Target, an Hpt domain-containing protein from Polaromonas: MSRSRLELLQFMEAQRADYRRTLPEKMTQIEALWHDAQQAGEAPDKLGALERLAHSLHGTAGTYGFRDLSHAGHALELAVRALMDAGAAPTGAQQLQITQAINAVRLSLPSQSPLTLP
Starting binder, a 74-residue minibinder: SVEPEWLRESKIFLFSSKKYLEAKKPQMTEKEVKELKEKIGKFKEKIEELDEEGSKKAEEELLEVLLKLVERIK

A model of the two together, with the target as the first chain:
Amino acid sequence: MSRSRLELLQFMEAQRADYRRTLPEKMTQIEALWHDAQQAGEAPDKLGALERLAHSLHGTAGTYGFRDLSHAGHALELAVRALMDAGAAPTGAQQLQITQAINAVRLSLPSQSPLTLP
Amino acid sequence: SVEPEWLRESKIFLFSSKKYLEAKKPQMTEKEVKELKEKIGKFKEKIEELDEEGSKKAEEELLEVLLKLVERIK
């Protein structure tokens, strides 16, 4: 393997690792958007933002090879879109569906543990 | 739906190549930027056409340009 080829591969792996490091913040944003979407007068804007974030997560995580995360993002996107299409406050079943999709995203996050300092 | 492995891998390499351009553009000449953009564009076109053989050839040309940049810039 040439030195230049190794350096290029290391750069590209660094890009994937950088994306991985953004995921805890994206998880926080998902949780906040869902919380805010349940407040009076904010639901349409917050549901739209949540759907866009879930859509972006589905695409980008898939591109970087985080397949479980991509699938969980897609499930969340579909659940949020279904609620948006209904145009009303979520039923208990819709709340459960979205909560379960959010939990699936959380459980699908790739590990961050190698970055812990003593 | 299931995407062919070559298509998925090609999309990853395309995305990574665009990130390299973004990160290293301040250290590149105008000629180098133009050439890298052209190779990225050709690779993207072959991927969108679902042309596996054309994508492989375009990827090899893109890789050659990237390796020259890596050697020069470090």
């Amino acid at each position: 393997m040439s030195r230049s080829r190794l350096e290029l591969l290391q750069f590209m792996e660094a890009q994937r690792a950088d994306y991985r490091r953004t995921l805890p913040e994206k998880m926080t944003q998902i949780e906040a958007l869902w919380h805010d979407a349940q407040q009076a007068g904010e639901a349409p804007d917050k549901l739209g933002a949540l759907e866009r974030l879930a859509h972006s997560l589905h695409g980008t995580a898939g591109t970087y090879g985080f397949r479980d995360l991509s699938h969980a993002g897609h499930a969340l996107e579909l659940a949020v879109r279904a609620l948006m299409d209904a145009g009303a406050a979520p039923t208990g079943a819709q709340q459960l569906q979205i909560t379960q999709a959010i939990n699936a995203v959380r459980l699908s996050l790739p590990s961050q543990s190698p970055l812990t300092l003593p | 739906s299931v995407e062919p492995e070559w298509l998925r891998e090609s999309k990853i390499f395309l995305f990574s190549s665009k990130k390299y351009l973004e990160a290293k553009k301040p250290q590149m000449t105008e000629k180098e930027v133009k050439e890298l953009k052209e190779k990225i564009g050709k690779f993207k076109e072959k991927i969108e056409e679902l042309d596996e053989e054309g994508s492989k050839k375009a990827e090899e040309e893109l890789l050659e340009v990237l390796l020259k940049l890596v050697e020069r810039i470090k």

The binder covered a largely helical face of the target. Near the target's N-terminus, S4, R5, E7, L8, F11 and M12 offered a greasy strip edged with charge, and T63, Y64 and R67 formed a second patch. The binder met them mainly through helix 1, where I12, F13, F15, S16, Y20 and A23 sat against the target, and through L66, L67 and V70 of helix 3. Two spots looked awkward: the binder's R8 lay near the target's R67, and its K74 near the target's R3, each pairing positive with positive. All structures here are modelled, and all binding changes are computed from those models, not measured.

### I12N/L66Y

This mutant changed I12 on helix 1 to asparagine and L66 on helix 3 to tyrosine, and was predicted to be deleterious relative to the starting design, which remained the current lead. I12 had rested on the target's T63 and L66 on its L8. Neither replacement could be placed reliably in the model. Both mutations brought polar groups to spots held by purely nonpolar side chains, a likely reason for the loss, but the pair cannot be separated.

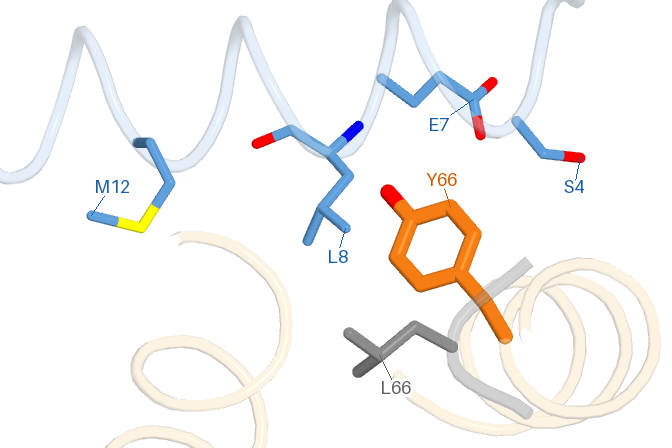
Close-up of L66Y, with the old side chain in gray, the new one in orange and the target's S4, E7, L8 and M12 in blue. Only one of the repeated predictions is pictured each time, with dashes for its possible hydrogen bonds; the text goes by what most predictions agree on, which may be fewer bonds.

### R8F

On helix 1, R8 became phenylalanine, and the mutation was predicted to be strongly beneficial. In the starting design, R8 had placed its positive charge close to the target's R67. F8 instead lay against the target's G65 and R67. Contacts elsewhere thinned, with the binder's K19 leaving Q15 and its K74 no longer close to R3. Removing a like-charge clash while adding an aromatic surface probably explains the gain. R8F was carried forward as the current lead.

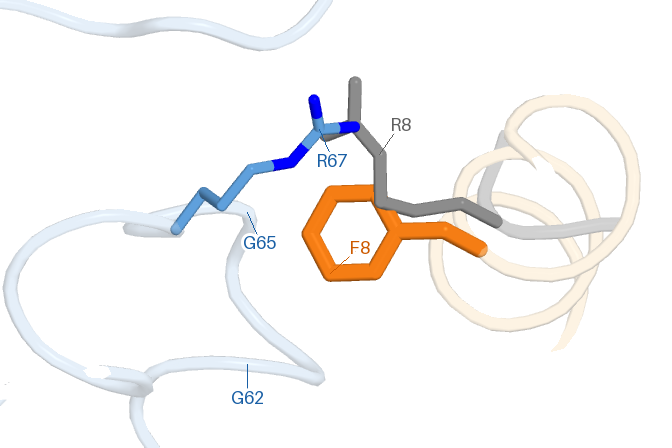
Close-up of R8F beside the target's G62, G65 and R67.

### E5W

E5, one helical turn before F8, was mutated to tryptophan, and the prediction was deleterious. In the current lead, E5 formed a salt bridge with the target's R67. W5 kept only a marginal contact with that arginine. A bulky, uncharged ring seems a poor stand-in here for a small acid that pairs with a positive charge, even though an aromatic had suited position 8 nearby. The current lead was unchanged.

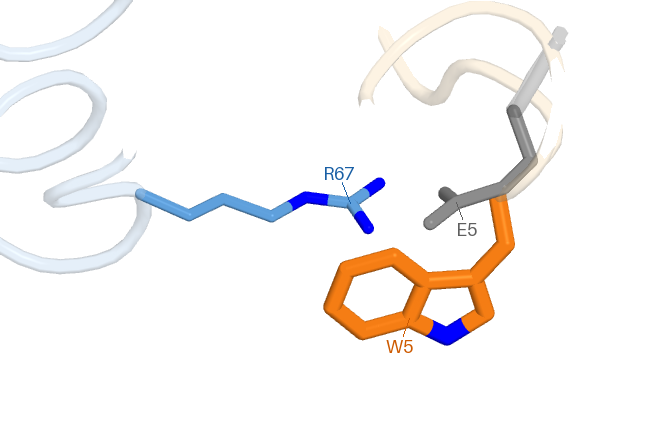
Close-up of E5W beside the target's R67.

### F15Y/K24V

This mutant combined two helix 1 mutations, F15 to tyrosine and K24 to valine, and was predicted to be strongly deleterious. F15 had nestled against the target's T63 and Y64, while the aliphatic part of K24 had lain along F11. The model gave no dependable position for either new side chain. The extra hydroxyl on Y15 may have fitted badly in a contact made by a plain ring, but K24V could equally have contributed. The current lead stayed in place.

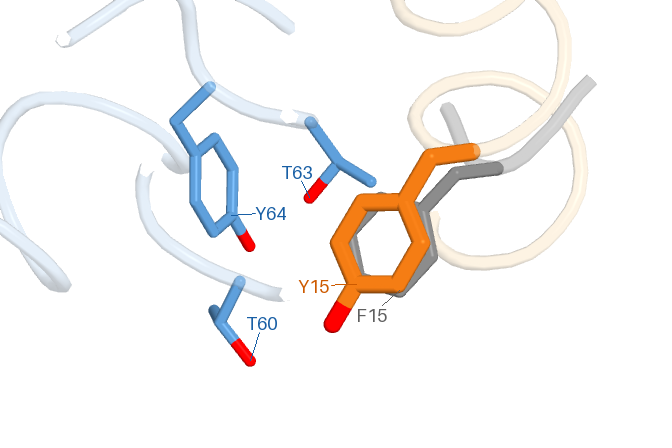
Close-up of F15Y beside the target's T60, T63 and Y64.

### F13E

Helix 1 residue F13 was replaced by glutamate, which was predicted to be deleterious. F13 had covered the target's M12 and P118, both nonpolar. E13 held no lasting contact with the target at all. A charged side chain gains little from nonpolar neighbors and pays to shed its water, so the mismatch in polarity is a reasonable explanation. The current lead did not change.

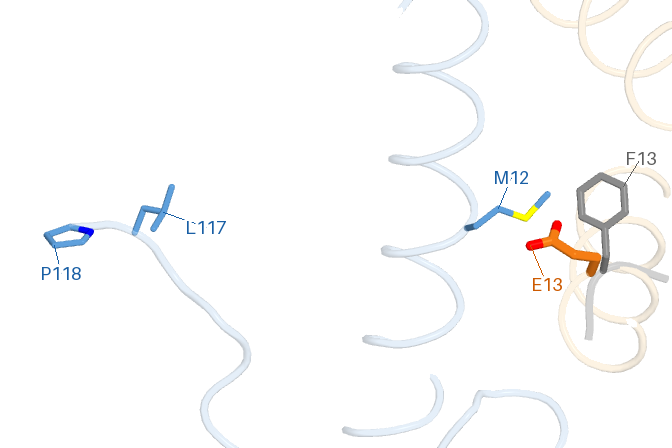
Close-up of F13E beside the target's M12, L117 and P118.

### L67Q

L67 sits on helix 3, and its mutation to glutamine was predicted to be strongly deleterious. The leucine had touched the target's S4, R5 and L8, linking the two ends of the helix 3 contact. Q67 could not be positioned with any confidence. Glutamine is similar in length to leucine but polar, so the loss of a nonpolar side chain is the likeliest cause. The current lead was kept.

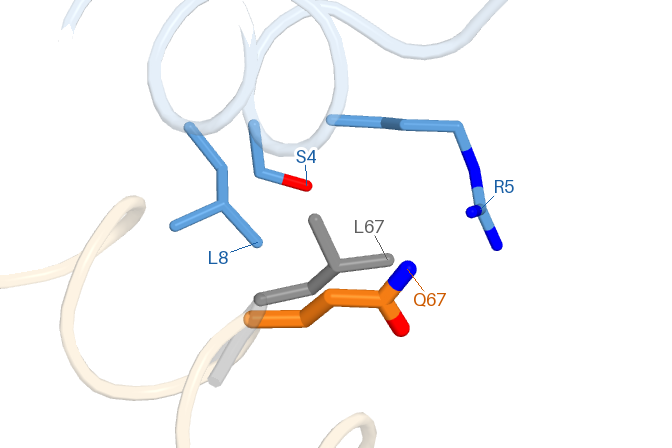
Close-up of L67Q beside the target's S4, R5 and L8.

### S17R/L63K

Here S17 on helix 1 became arginine and L63 on helix 3 became lysine, a pairing predicted to be strongly deleterious. Neither original residue did much: S17 grazed the target's M12, and L63 lightly met R5, L8 and P118. Both replacements were left without a trustworthy placement. Each added a positive charge, and K63 would have come near the target's R5, so repulsion may have played a part. The mutant does not show which mutation did more harm, and the current lead stood.

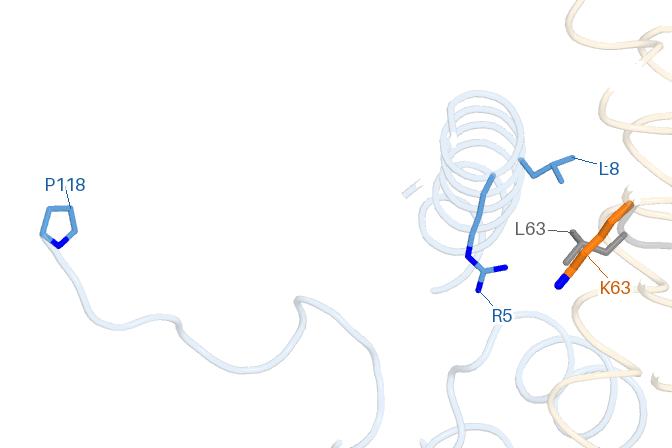
Close-up of L63K beside the target's R5, L8 and P118.

### F13Y/L63N

This mutant changed F13 to tyrosine and L63 to asparagine, and it too was predicted to be strongly deleterious. F13 had rested on the target's M12 and P118, with L63 making light contact with R5, L8 and P118. In the mutant, neither side chain settled into a reliable position. Both mutations introduced polarity beside a mostly nonpolar part of the target, which may account for the drop, though their shares are unknown. The current lead was retained.

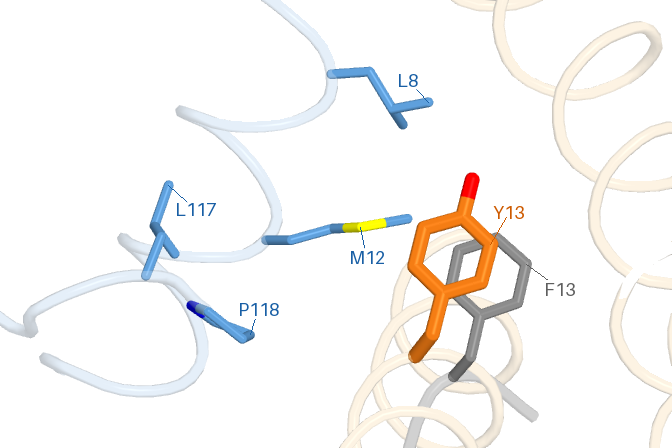
Close-up of F13Y beside the target's L8, M12, L117 and P118.

### S16L

S16, in the middle of helix 1, was mutated to leucine, with a strongly beneficial effect predicted. The serine had met only the target's M12. L16 kept that contact and added Q15 and Y64, bridging the target's two patches. A larger, nonpolar side chain probably buried more surface here than the small polar one could. S16L joined R8F in the current lead.

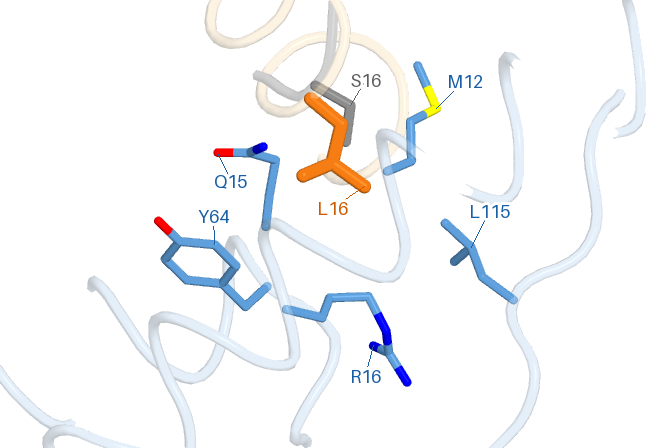
Close-up of S16L beside the target's M12, Q15, R16, Y64 and L115.

### F15W/A23I

Two helix 1 residues were enlarged, F15 to tryptophan and A23 to isoleucine, and the mutant was predicted to be strongly deleterious. Locally the contacts looked sound: W15 kept the target's T63 and Y64 and added Q15, I23 stayed on F11, and the binder's L16 gained L8 and F11. Elsewhere, F8 and I12 lost G65, and F13 lost M12. The added bulk may have pushed neighboring residues out of place, but either mutation could be responsible. The current lead was not replaced.

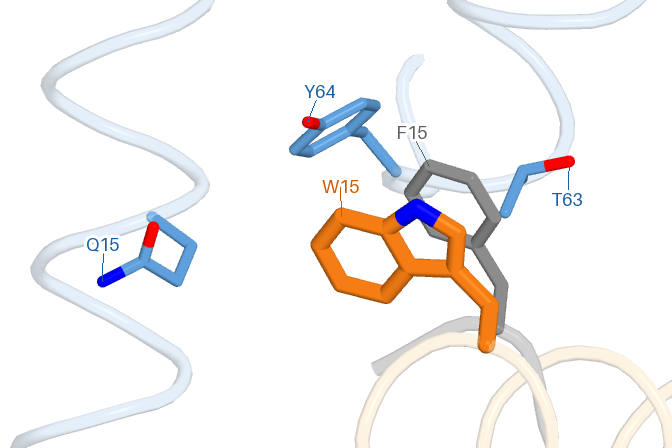
Close-up of F15W beside the target's Q15, T63 and Y64.

### F15N/V70S

F15 on helix 1 became asparagine and V70 on helix 3 became serine, and together they were predicted to be neutral. N15 gave up the contact with the target's Y64 but hydrogen-bonded to T63, including its backbone. S70 kept S4 and lost E7 and L8. The binder's F8 gained G62 and I12 gained T63, while L67 let go of S4. The new hydrogen bonds may have offset the lost nonpolar contact. With no gain to bank, the current lead carried on.

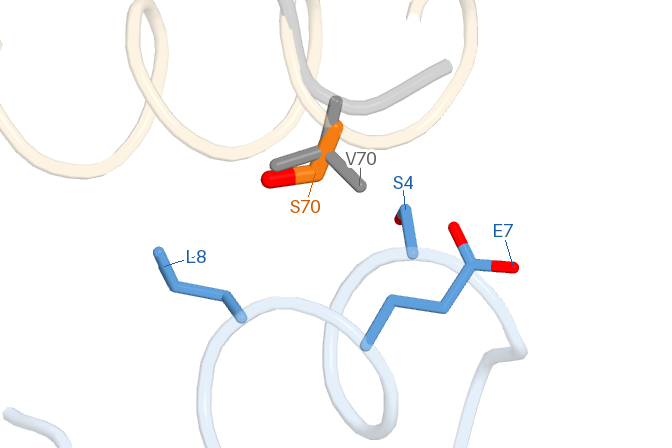
Close-up of V70S beside the target's S4, E7 and L8.

### E5Q/Y20W

This helix 1 mutant, E5 to glutamine with Y20 to tryptophan, was predicted to be neutral. Q5 lost the salt bridge with the target's R67 and only brushed against it. W20 held the same two residues as Y20 had, L8 and F11, while the binder's K24 came away from F11. One aromatic replacing another plausibly preserved the contact at position 20. Losing the salt bridge either cost little with glutamine there or was offset by W20. The current lead stayed.

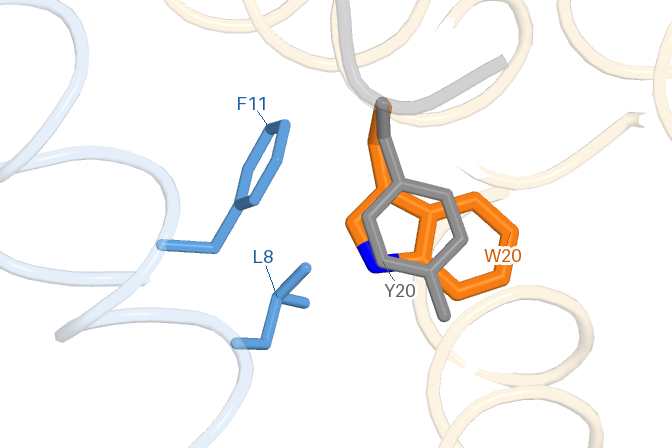
Close-up of Y20W beside the target's L8 and F11.

### F13V

F13 was shortened to valine, and the mutation was predicted to be deleterious. V13 lost the phenylalanine's hold on the target's M12 and P118, and the binder's E59 and L63 also came away from P118. Valine is nonpolar, so polarity cannot be the problem; it was probably too small to reach. The current lead was unaltered.

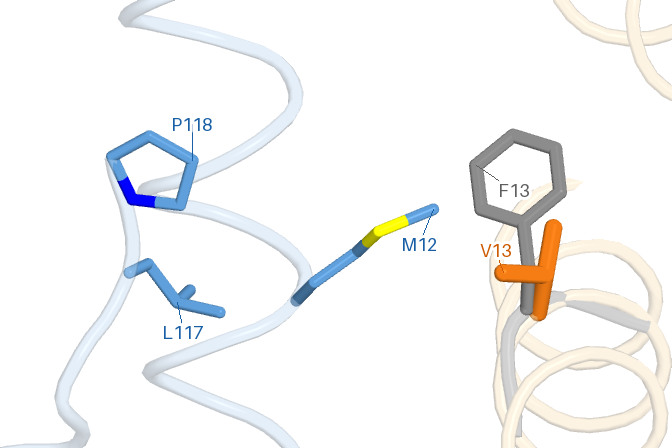
Close-up of F13V beside the target's M12, L117 and P118.

### E59A/K74R

E59 on helix 3 became alanine and K74, in the C-terminal loop, became arginine; the pair was predicted to be beneficial. A59 still touched the target's P118, as E59 had. R74 remained near the like-charged R3, now in direct contact with it, but also hydrogen-bonded to S4 and formed a salt bridge with E7. The binder's L16 gained L115. The new charge pairing is an attractive explanation, but the two mutations were not separated. Both entered the current lead.

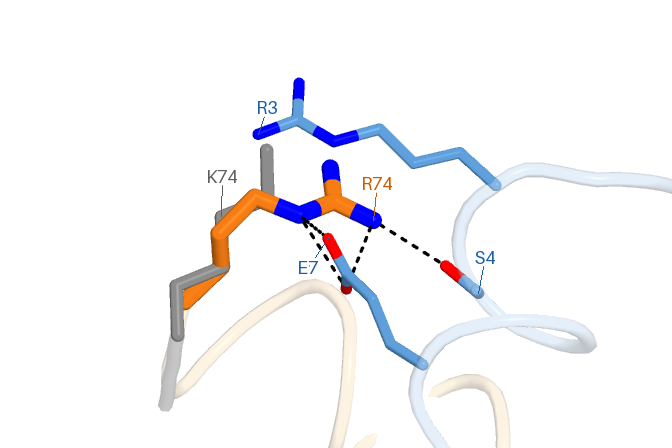
Close-up of K74R beside the target's R3, S4 and E7.

### K18Q

K18 on helix 1 was changed to glutamine, and the prediction was neutral. Neither the lysine nor the glutamine made lasting contact with the target, so losing the charge probably had little to act on. The current lead was kept as it was.

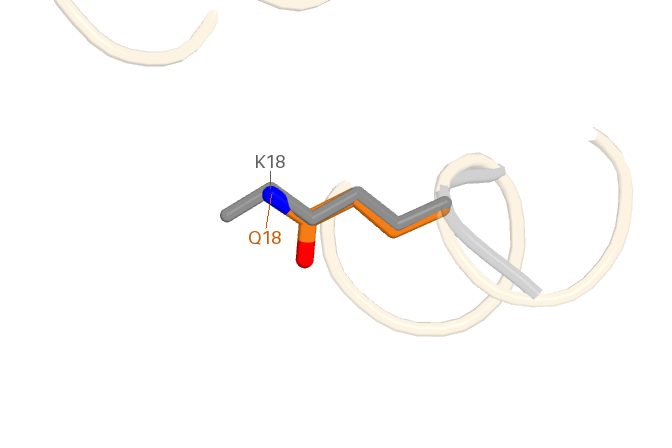
Close-up of K18Q, with no target residue close enough to be drawn.

### L50G

L50, in a loop, was mutated to glycine, and this was predicted to be neutral as well. The position had no steady contact with the target before or after. Glycine makes a loop more flexible, and a neutral binding prediction does not settle whether the fold would tolerate that. The current lead remained.

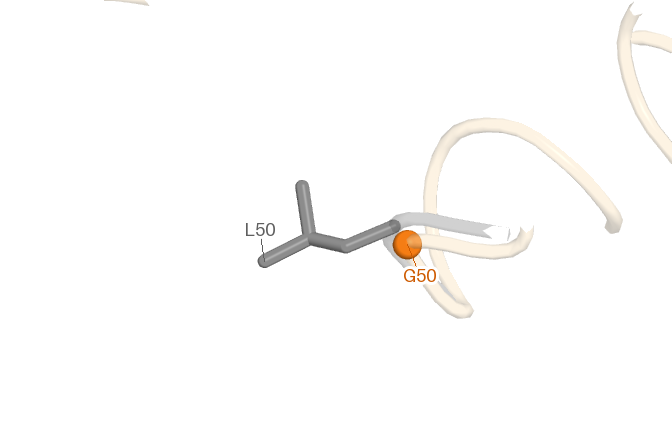
Close-up of L50G, with no target residue close enough to be drawn.

### V70S

V70 on helix 3 was mutated to serine, this time alone, and was predicted to be deleterious. V70 had sat against the target's S4, E7 and L8; S70 only skimmed them. The binder's R74 gained further contact with E7, evidently without making up the difference. Serine is smaller and more polar, which probably weakened the contact with L8 in particular. The current lead held.

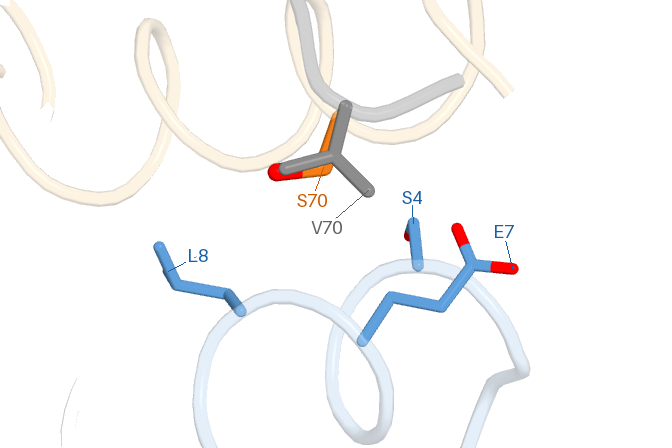
Close-up of V70S beside the target's S4, E7 and L8.

### K68R

K68 on helix 3 became arginine, a mutation predicted to be neutral. Neither side chain made steady contact with the target, and the positive charge was preserved, so little was expected to change. The current lead stood as the overall best.

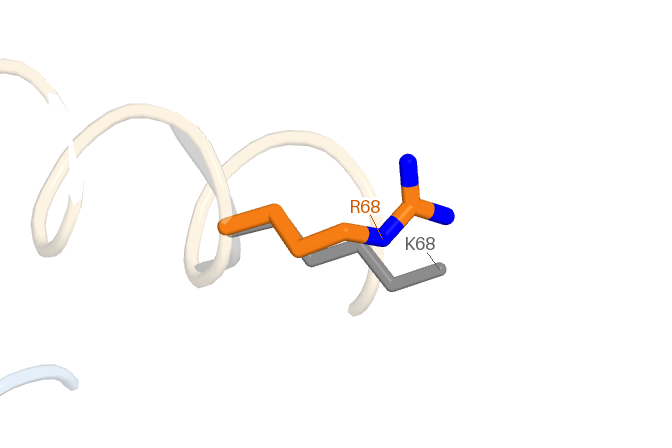
Close-up of K68R, with no target residue close enough to be drawn.

### The final design and what the target wants

The final binder carries R8F, S16L, E59A and K74R: SVEPEWLFESKIFLFLSKKYLEAKKPQMTEKEVKELKEKIGKFKEKIEELDEEGSKKAAEELLEVLLKLVERIR

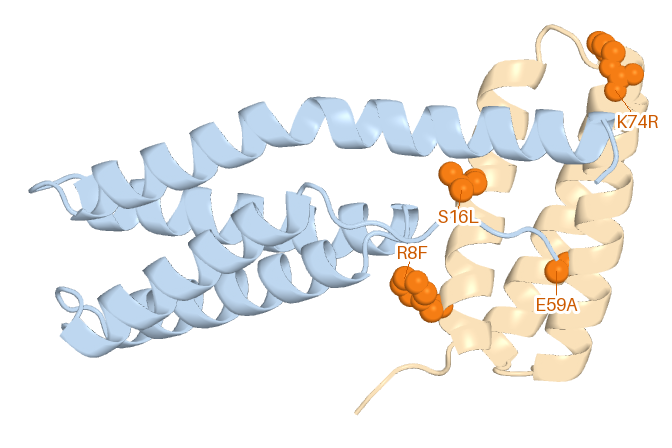
The whole final complex, with the target in pale blue, the binder in pale orange and the side chains that differ from the start as orange spheres.

Its interface was modelled with confidence, and its binding was predicted to be far better than the starting design's.

The predictions favor a nonpolar helix 1 against this target. Position 8 suits an aromatic, which avoids setting a positive charge beside the target's R67. Position 16 favors leucine, reaching M12, Y64 and L115. Position 13 wants a side chain both large and nonpolar: glutamate and valine each fell short alone, and tyrosine failed in company with L63N. Position 20 appears to accept either tyrosine or tryptophan against L8 and F11.

Position 15 is less clear. Phenylalanine served well, and asparagine was tolerated alongside V70S, but the mutants containing tyrosine or tryptophan fared badly, each with a second mutation. At position 5, glutamate can pair with R67; tryptophan was unfavorable, while glutamine passed in combination with Y20W.

On helix 3, leucine at 67 and valine at 70 are favored against S4 and L8, and polar replacements there are best avoided. Leucines at 63 and 66 also look worth keeping, though they were only changed alongside other residues. At position 74, arginine can reach the acidic E7, and it arrived in a favorable pair. Positions 18, 50 and 68 lie away from the target, so changes there are expected to do little for binding.